Mutations in a nanobody designed against a Nocardia DUF732 domain-containing protein

The starting design is a 117-residue nanobody (VHH), modelled against a helical surface of a DUF732 domain-containing protein from Nocardia. All structures and binding effects described here are computed, not measured. Residues are numbered sequentially along each chain, without an antibody numbering scheme.

Target sequence: MVSAPSATAVTVSRFISCVTTEAPGTTAHPENSGLGPASQTTCGEFRKLDIEGEKSLMDRILAENPGSKFDGSPNVALGTAKLVCLSKSEADKPVAVAIGMVTE

Starting design: QVQLQESGGGLVEAGGSLRLSCLGSGLTLIIDAEGWFRQAPGKEREFVASIDVSSGITNYADSVKGRFTISRDNAKNTVYLQMSSLKPEDTAVYYCAGLFDGDLIVWGQGTQVTVSS

Folding the sequences together gives this model.
Amino acid sequence: MVSAPSATAVTVSRFISCVTTEAPGTTAHPENSGLGPASQTTCGEFRKLDIEGEKSLMDRILAENPGSKFDGSPNVALGTAKLVCLSKSEADKPVAVAIGMVTE
Amino acid sequence: QVQLQESGGGLVEAGGSLRLSCLGSGLTLIIDAEGWFRQAPGKEREFVASIDVSSGITNYADSVKGRFTISRDNAKNTVYLQMSSLKPEDTAVYYCAGLFDGDLIVWGQGTQVTVSS
């Protein structure tokens, strides 16, 4: 019972470890679909936006997907989306998937 | 009055190859990106491939990846679609489209590709 070690250094280490080892899930929001909220927007929804909405959405999608082939190139991603989402067969597909930024 | 005109369509046997061209003409606008689309009879027009002019970044529909290659000759104002390993399901009218000045979409008239089995 009272046989717990008297290692005060261990207690201090445990306190620091608790702070540094807090579960990553509590500092990052879990993903339900594997895509961030902006990245779930479909081509059909994208086509309804005005030009300011298209740019704003694409900036948010890029921020959710760092390191993609469009990283640092918001106008390239936007131009690709404006072309790809002209296809009605892509209407139900997330823009980020349709332009090849991410895979599902 | 920017115009896009496709050429290179025709009849080809399954497994064959064909190269489509899309020539841009008219007053010079800044071209941002170009793409190819296709429409089979009774179906909606679907995306095939695109290329961003300044970066060269390409995008392909899953159904054509590994078989089709988009490229652009900037000096000739021409985009190409090299089609290989053609299948009967690739039969369609192929359209070139371009995005100019960030917002203007221009379409070509289309060129027929027919793949016989």
């Amino acid at each position: 019972m009272v046989s717990a070690p008297s290692a005060t250094a261990v207690t201090v280490s445990r306190f620091i470890s608790c702070v540094t080892t807090e579960a990553p899930g509590t500092t990052a929001h879990p993903e339900n679909s594997g895509l961030g909220p902006a990245s779930q927007t479909t081509c059909g929804e994208f086509r309804k936006l005005d030009i300011e909405g298209e740019k704003s959405l694409m900036d948010r999608i890029l921020a959710e997907n760092p390191g993609s082939k469009f990283d640092g190139s918001p106008n390239v991603a936007l131009g690709t989306a404006k072309l790809v989402c002209l296809s009605k067969s892509e209407a139900d597909k997330p823009v980020a998937v349709a332009i090849g930024m991410v895979t599902e | 009055q920017v115009q896009l005109q496709e050429s290179g369509g025709g009849l080809v046997e399954a497994g064959g190859s064909l190269r489509l061209s899309c020539l841009g003409s008219g007053l010079t606008l800044i071209i941002d990106a170009e793409g190819w689309f296709r429409q089979a009879p009774g179906k909606e027009r679907e995306f095939v491939a695109s290329i961003d002019v300044s970066s060269g970044i390409t995008n392909y529909a899953d159904s054509v990846k590994g078989r089709f290659t988009i490229s652009r000759d900037n000096a000739k104002n021409t985009v190409y679609l090299q089609m290989s390993s053609l299948k009967p399901e690739d039969t369609a009218v192929y359209y070139c489209a371009g995005l100019f000045d960030g917002d203007l979409i221009v379409w070509g008239q289309g060129t027929q590709v027919t793949v016989s089995s």

The nanobody binds in the model through CDR2, CDR3 and its framework. In CDR2, Asp52 rests on target Val76, and Ile57 on target Lys69, Phe70 and Val76. Thr58 makes a backbone hydrogen bond to target Lys69, while Asn59 lies against target Thr80 and Ile99 and hydrogen-bonds to the backbone of target Ala98. In CDR3, Leu99 covers target Gly79, Lys82 and Leu83, and Asp103 forms a salt bridge with that lysine. Ile105 joins framework Phe37 and Trp107 around target Leu86, and framework Glu44, Arg45 and Phe47 reach target Val84, Ser87 and Lys88. Each design is compared with the current lead, initially this sequence.

The first design, p.Ser50Phe in CDR2, is strongly disfavored by the calculation. The small serine only grazes target Thr80 and Leu83, and with phenylalanine no reliable binding arrangement emerges. The space facing the target helix may be too shallow for a ring.

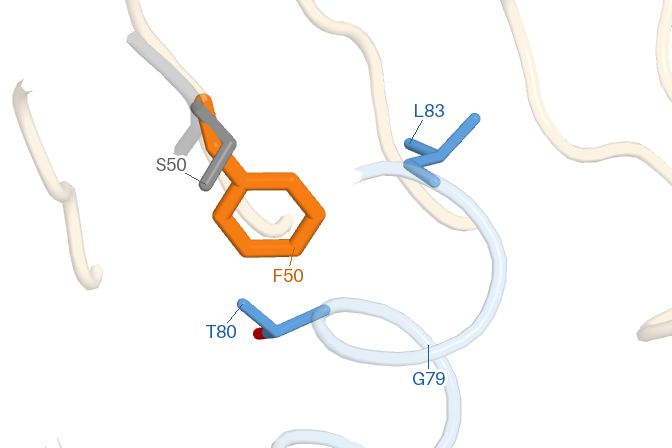
The p.Ser50Phe site near target Gly79, Thr80 and Leu83, with the old side chain in gray, the new one in orange and target residues in blue. The close-ups each come from a single predicted structure, whose polar contacts are dashed; some don't hold up in repeat predictions, and the text doesn't count them.

With p.Asp52Asn, also in CDR2, the nanobody is predicted to bind worse. The neutral amide rests on target Val76 just as the acid does. Binder Ala33, Phe37 and Ser55 gain contact with target Leu83, Ser87 and Val76, respectively, so the contacts do not explain the decline.

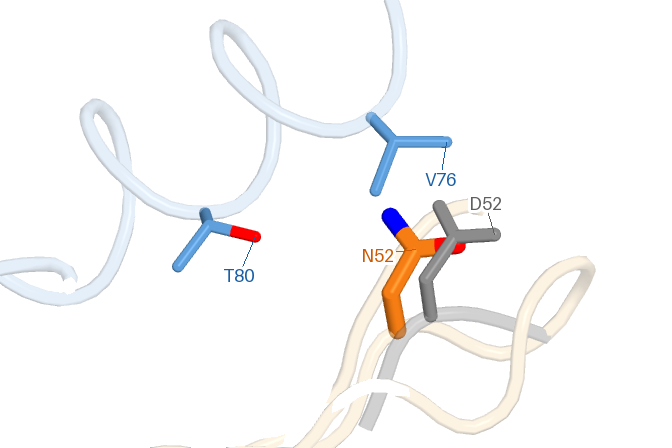
The p.Asp52Asn site with target Val76 and Thr80.

The combination p.Ala33Ser + p.Ser50Phe + p.Asp52Asn is predicted to bind far worse. CDR1 residue 33 still only brushes target Leu83, and residue 52 stays on target Val76. Phe50 now lies against target Gly79, Thr80 and Leu83, binder Phe37 reaches target Ser87, and binder Asn59 gains a hydrogen bond to the backbone of target Ile99. The ring is a plausible culprit given its effect alone, but this design cannot separate the mutations.

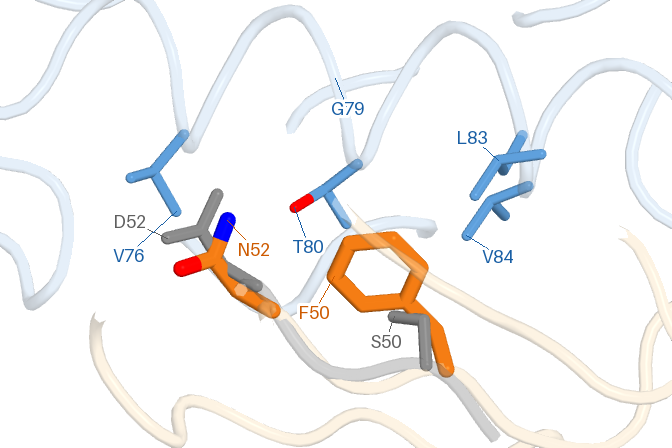
The p.Ser50Phe and p.Asp52Asn sites with target Val76, Gly79, Thr80, Leu83 and Val84.

In CDR1, p.Asp32Leu is heavily disfavored by the calculation. Asp32 has no persistent contact with the target, yet the leucine variant yields no dependable model of the complex. An indirect effect on the loop is possible. The starting design remains the current lead.

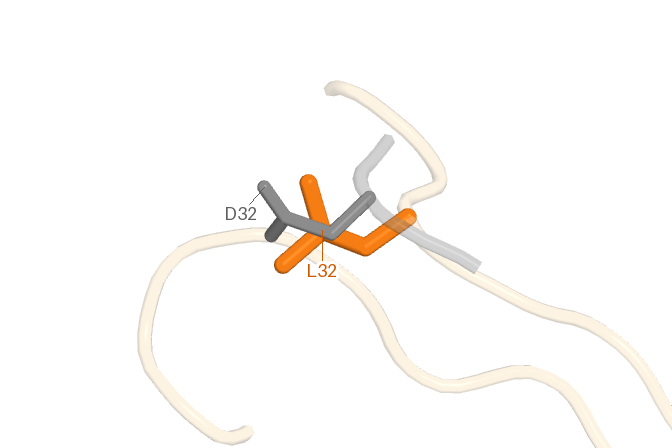
The p.Asp32Leu site, with no target residue close enough to be drawn.

The design p.Asp32Leu + p.Ala33Ser + p.Asp52Asn is predicted to bind better and becomes the current lead. Residue 32 remains away from the target, Ser33 lightly touches target Gly79 as well as Leu83, and Asn52 keeps the contact with target Val76. These small differences do not account for the gain. Two of the mutations are disfavored singly and p.Ala33Ser is not tested alone, so the credit belongs to the combination. All three are carried forward.

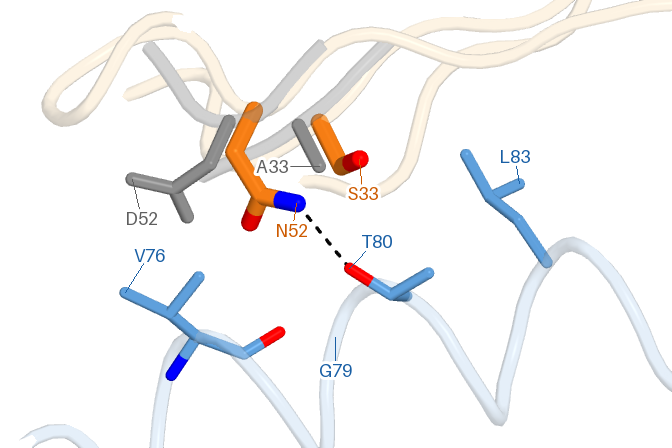
The p.Asp52Asn and p.Ala33Ser sites with target Val76, Gly79, Thr80 and Leu83.

Introducing p.Asp103Gln into CDR3 gives a design predicted to bind much worse. Aspartate pairs its negative charge with target Lys82. Glutamine hydrogen-bonds to that lysine and lies against both it and target Ile51, but cannot form a salt bridge. The charge pair appears to be worth more than the neutral contacts replacing it.

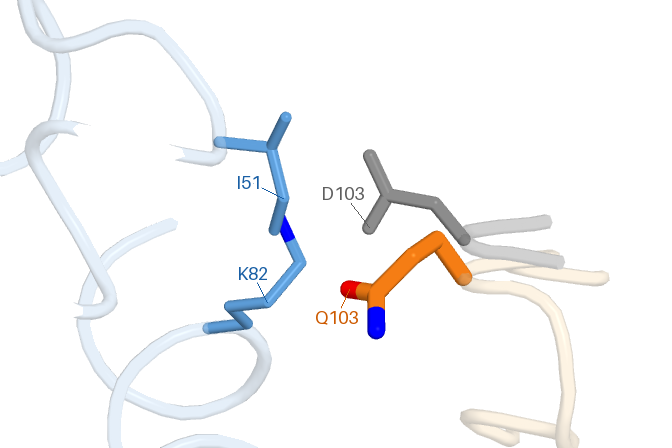
The p.Asp103Gln site with target Ile51 and Lys82.

On the current lead, p.Ser50Phe is strongly disfavored by the calculation. Serine sits at the edge of contact with target Thr80, Leu83 and Val84, whereas phenylalanine again leaves the complex without a reliable arrangement. The nearby mutations do not seem to make room for it.

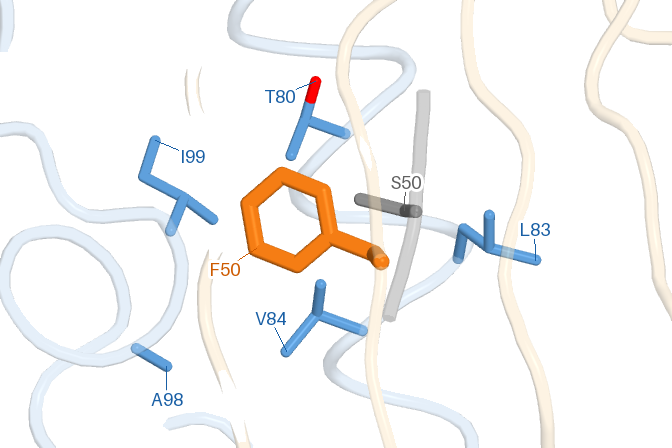
The p.Ser50Phe site with target Thr80, Leu83, Val84, Ala98 and Ile99.

The CDR2 mutation p.Asn59Val is favored by the calculation and joins the current lead. Valine gives up the hydrogen bond from asparagine to the backbone of target Ala98 but keeps the contact with target Ile99, and binder Ser55 gains contact with target Val76. A compact nonpolar side chain probably suits the neighboring isoleucine better than an amide, which is costly to strip of water.

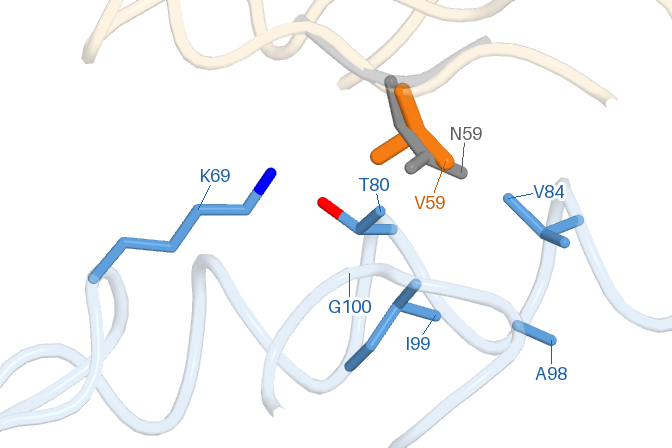
The p.Asn59Val site with target Lys69, Thr80, Val84, Ala98, Ile99 and Gly100.

With Val59 in place, p.Ser50Phe is predicted to bind far worse. The ring is modelled against target Gly79, Thr80, Leu83 and Val84, replacing the faint contacts of serine. More contact evidently need not mean a better fit, and bulk here may hinder the seating of the surrounding interface.

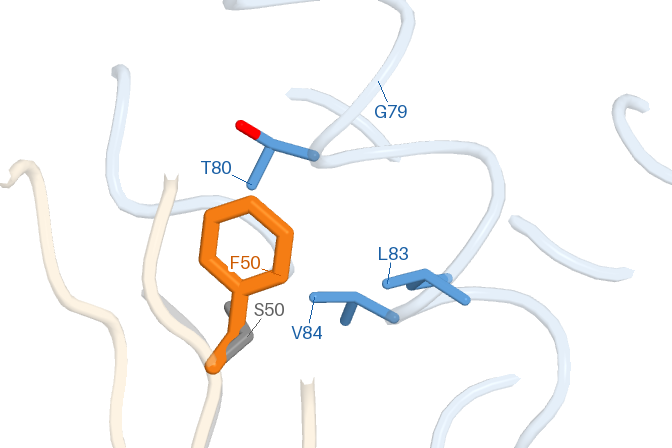
The p.Ser50Phe site with target Gly79, Thr80, Leu83 and Val84.

The design carrying p.Val53Pro in CDR2 is predicted to bind better and becomes the current lead. Neither residue touches the target consistently, and binder Ser55 loses its contact with target Val76, so the contacts offer no explanation. Proline restricts the backbone and may hold the loop in a useful shape.

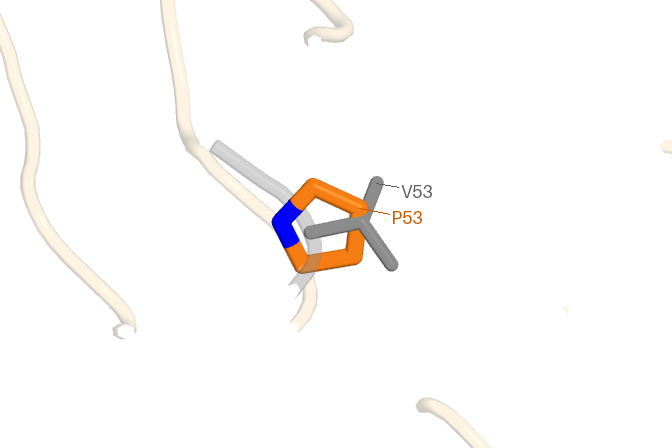
The p.Val53Pro site, with no target residue close enough to be drawn.

The calculation strongly disfavors p.Val59Ile. Isoleucine rests on target Ile99 as valine does, and binder Trp107 gains contact with target Leu86. However, a salt bridge in the current lead between binder Glu44 and target Lys88 is lost, along with the backbone hydrogen bond from binder Thr58 to target Lys69. One extra carbon may be enough to shift the nanobody.

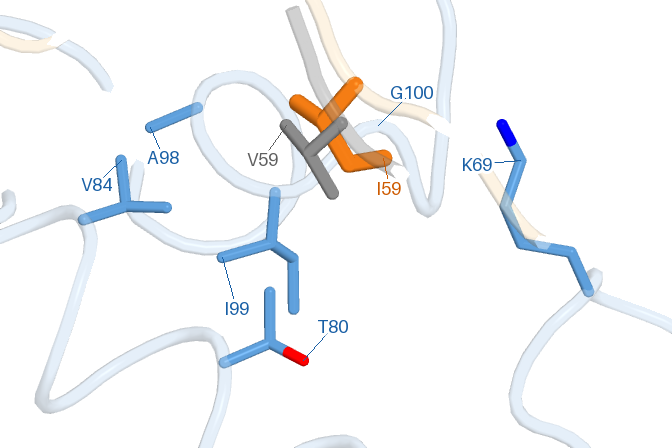
The p.Val59Ile site with target Lys69, Thr80, Val84, Ala98, Ile99 and Gly100.

In CDR1, p.Ser33Gly leaves predicted binding about the same and is not retained. Serine lies against target Leu83 in the current lead, while glycine hardly reaches it. Neither that contact nor the hydroxyl appears essential in this background.

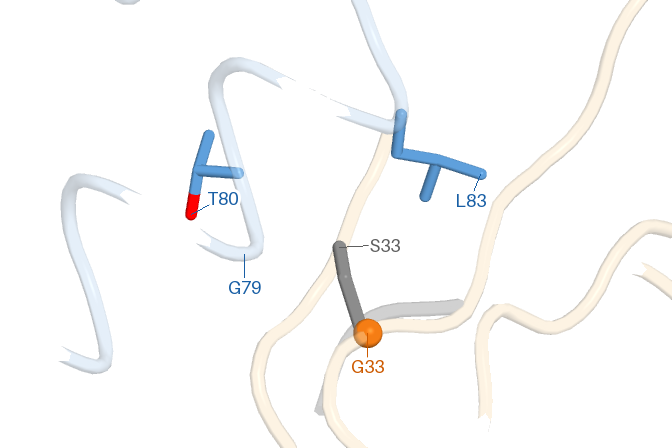
The p.Ser33Gly site with target Gly79, Thr80 and Leu83.

At the base of CDR3, p.Ala97Phe is predicted to bind much worse. Phenylalanine turns the marginal contact of alanine with target Leu83 into a full one. Meanwhile, binder Ser33 loses target Leu83, binder Leu99 loses target Lys82, and binder Ile105 loses target Leu86. The ring seems to gain its place by displacing its neighbors.

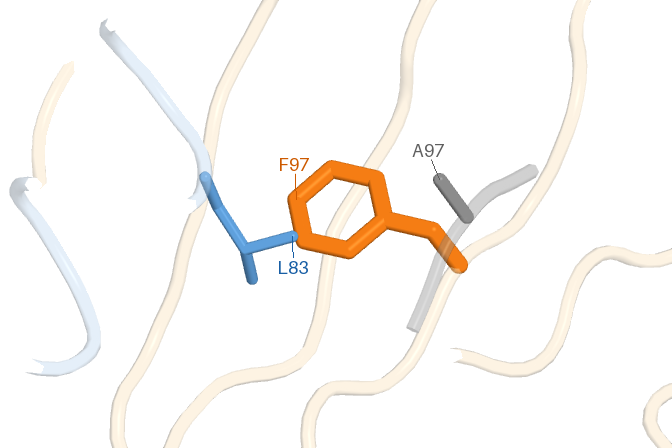
The p.Ala97Phe site with target Leu83.

The calculation is essentially indifferent to p.Asn52His, and the current lead keeps asparagine. Both side chains rest on target Val76, suggesting that this CDR2 position has room for a somewhat larger polar group but gains nothing from it.

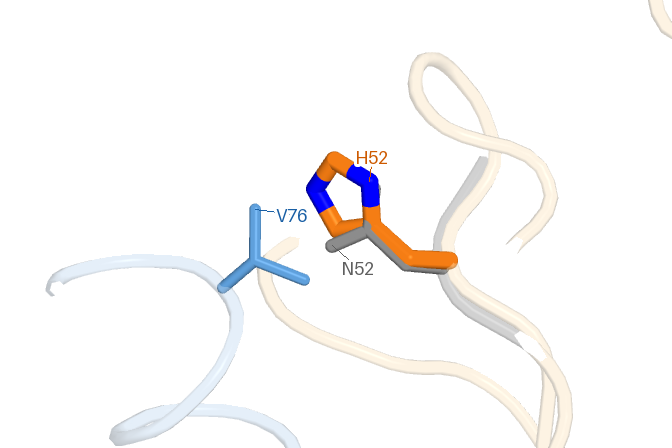
The p.Asn52His site with target Val76.

With p.Val59Leu, the nanobody is predicted to bind worse. The contact with target Ile99 persists and binder Trp107 gains target Leu86, but the salt bridges from framework Glu44 to target Lys88 and from framework Asp62 to target Lys93 disappear. As with isoleucine, a side chain larger than valine appears to disturb polar contacts elsewhere.

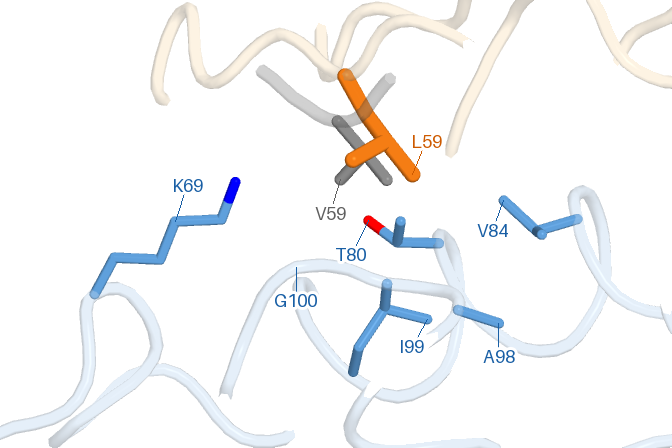
The p.Val59Leu site with target Lys69, Thr80, Val84, Ala98, Ile99 and Gly100.

The CDR3 mutation p.Ile105Pro is disfavored by the calculation. Both residues contact target Leu86, so no lost partner explains the result. Proline may cover the leucine less well or strain the backbone where the loop returns to the framework.

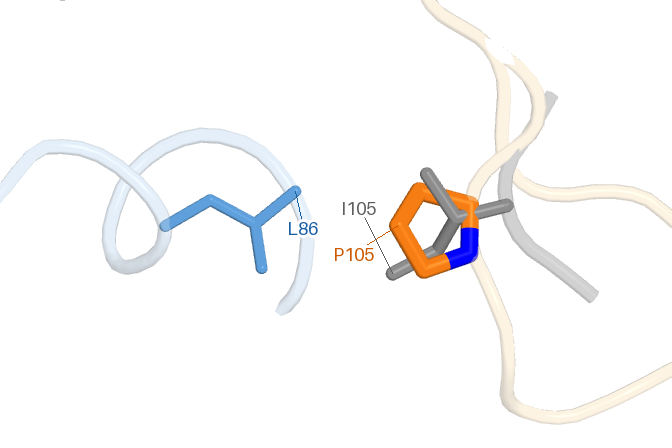
The p.Ile105Pro site with target Leu86.

The best design overall is p.Asp32Leu + p.Ala33Ser + p.Asp52Asn + p.Val53Pro + p.Asn59Val. It is predicted to bind far better than the starting design, and its interface is modelled with confidence.

Final design: QVQLQESGGGLVEAGGSLRLSCLGSGLTLIILSEGWFRQAPGKEREFVASINPSSGITVYADSVKGRFTISRDNAKNTVYLQMSSLKPEDTAVYYCAGLFDGDLIVWGQGTQVTVSS

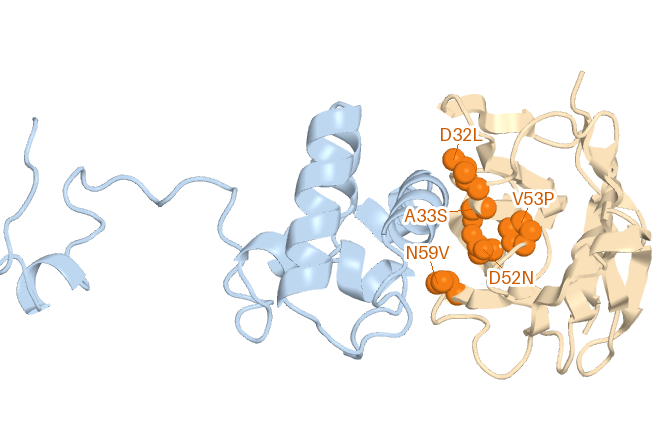
The final complex, with the target in pale blue, the nanobody in pale orange and side chains that differ from the start as orange spheres.

The predictions favor a binder that covers the target's nonpolar helical surface and pairs acids with the surrounding lysines. Binder Phe37, Phe47 and Ile105 cover target Leu83, Val84 and Leu86, with Leu99 on target Gly79 and Lys82. Binder Ile57 rests on target Lys69 and Phe70, and Thr58 and Phe47 make backbone hydrogen bonds to target Lys69 and Ser87. Binder Asp103, Glu44 and Asp62 pair with target Lys82, Lys88 and Lys93, respectively, although only the first pair is tested directly.

Binder position 59 is best served by a compact valine against target Ile99, and positions 33, 50 and 97 appear to suit small side chains near target Leu83. Position 52 accepts asparagine or histidine on target Val76, and proline is favored at 53. Leu32 and Asn52 are supported as a set with Ser33, not as single mutations of the start. The predictions argue against phenylalanine at binder positions 50 or 97, isoleucine or leucine at 59, loss of the charge at 103, and proline at 105.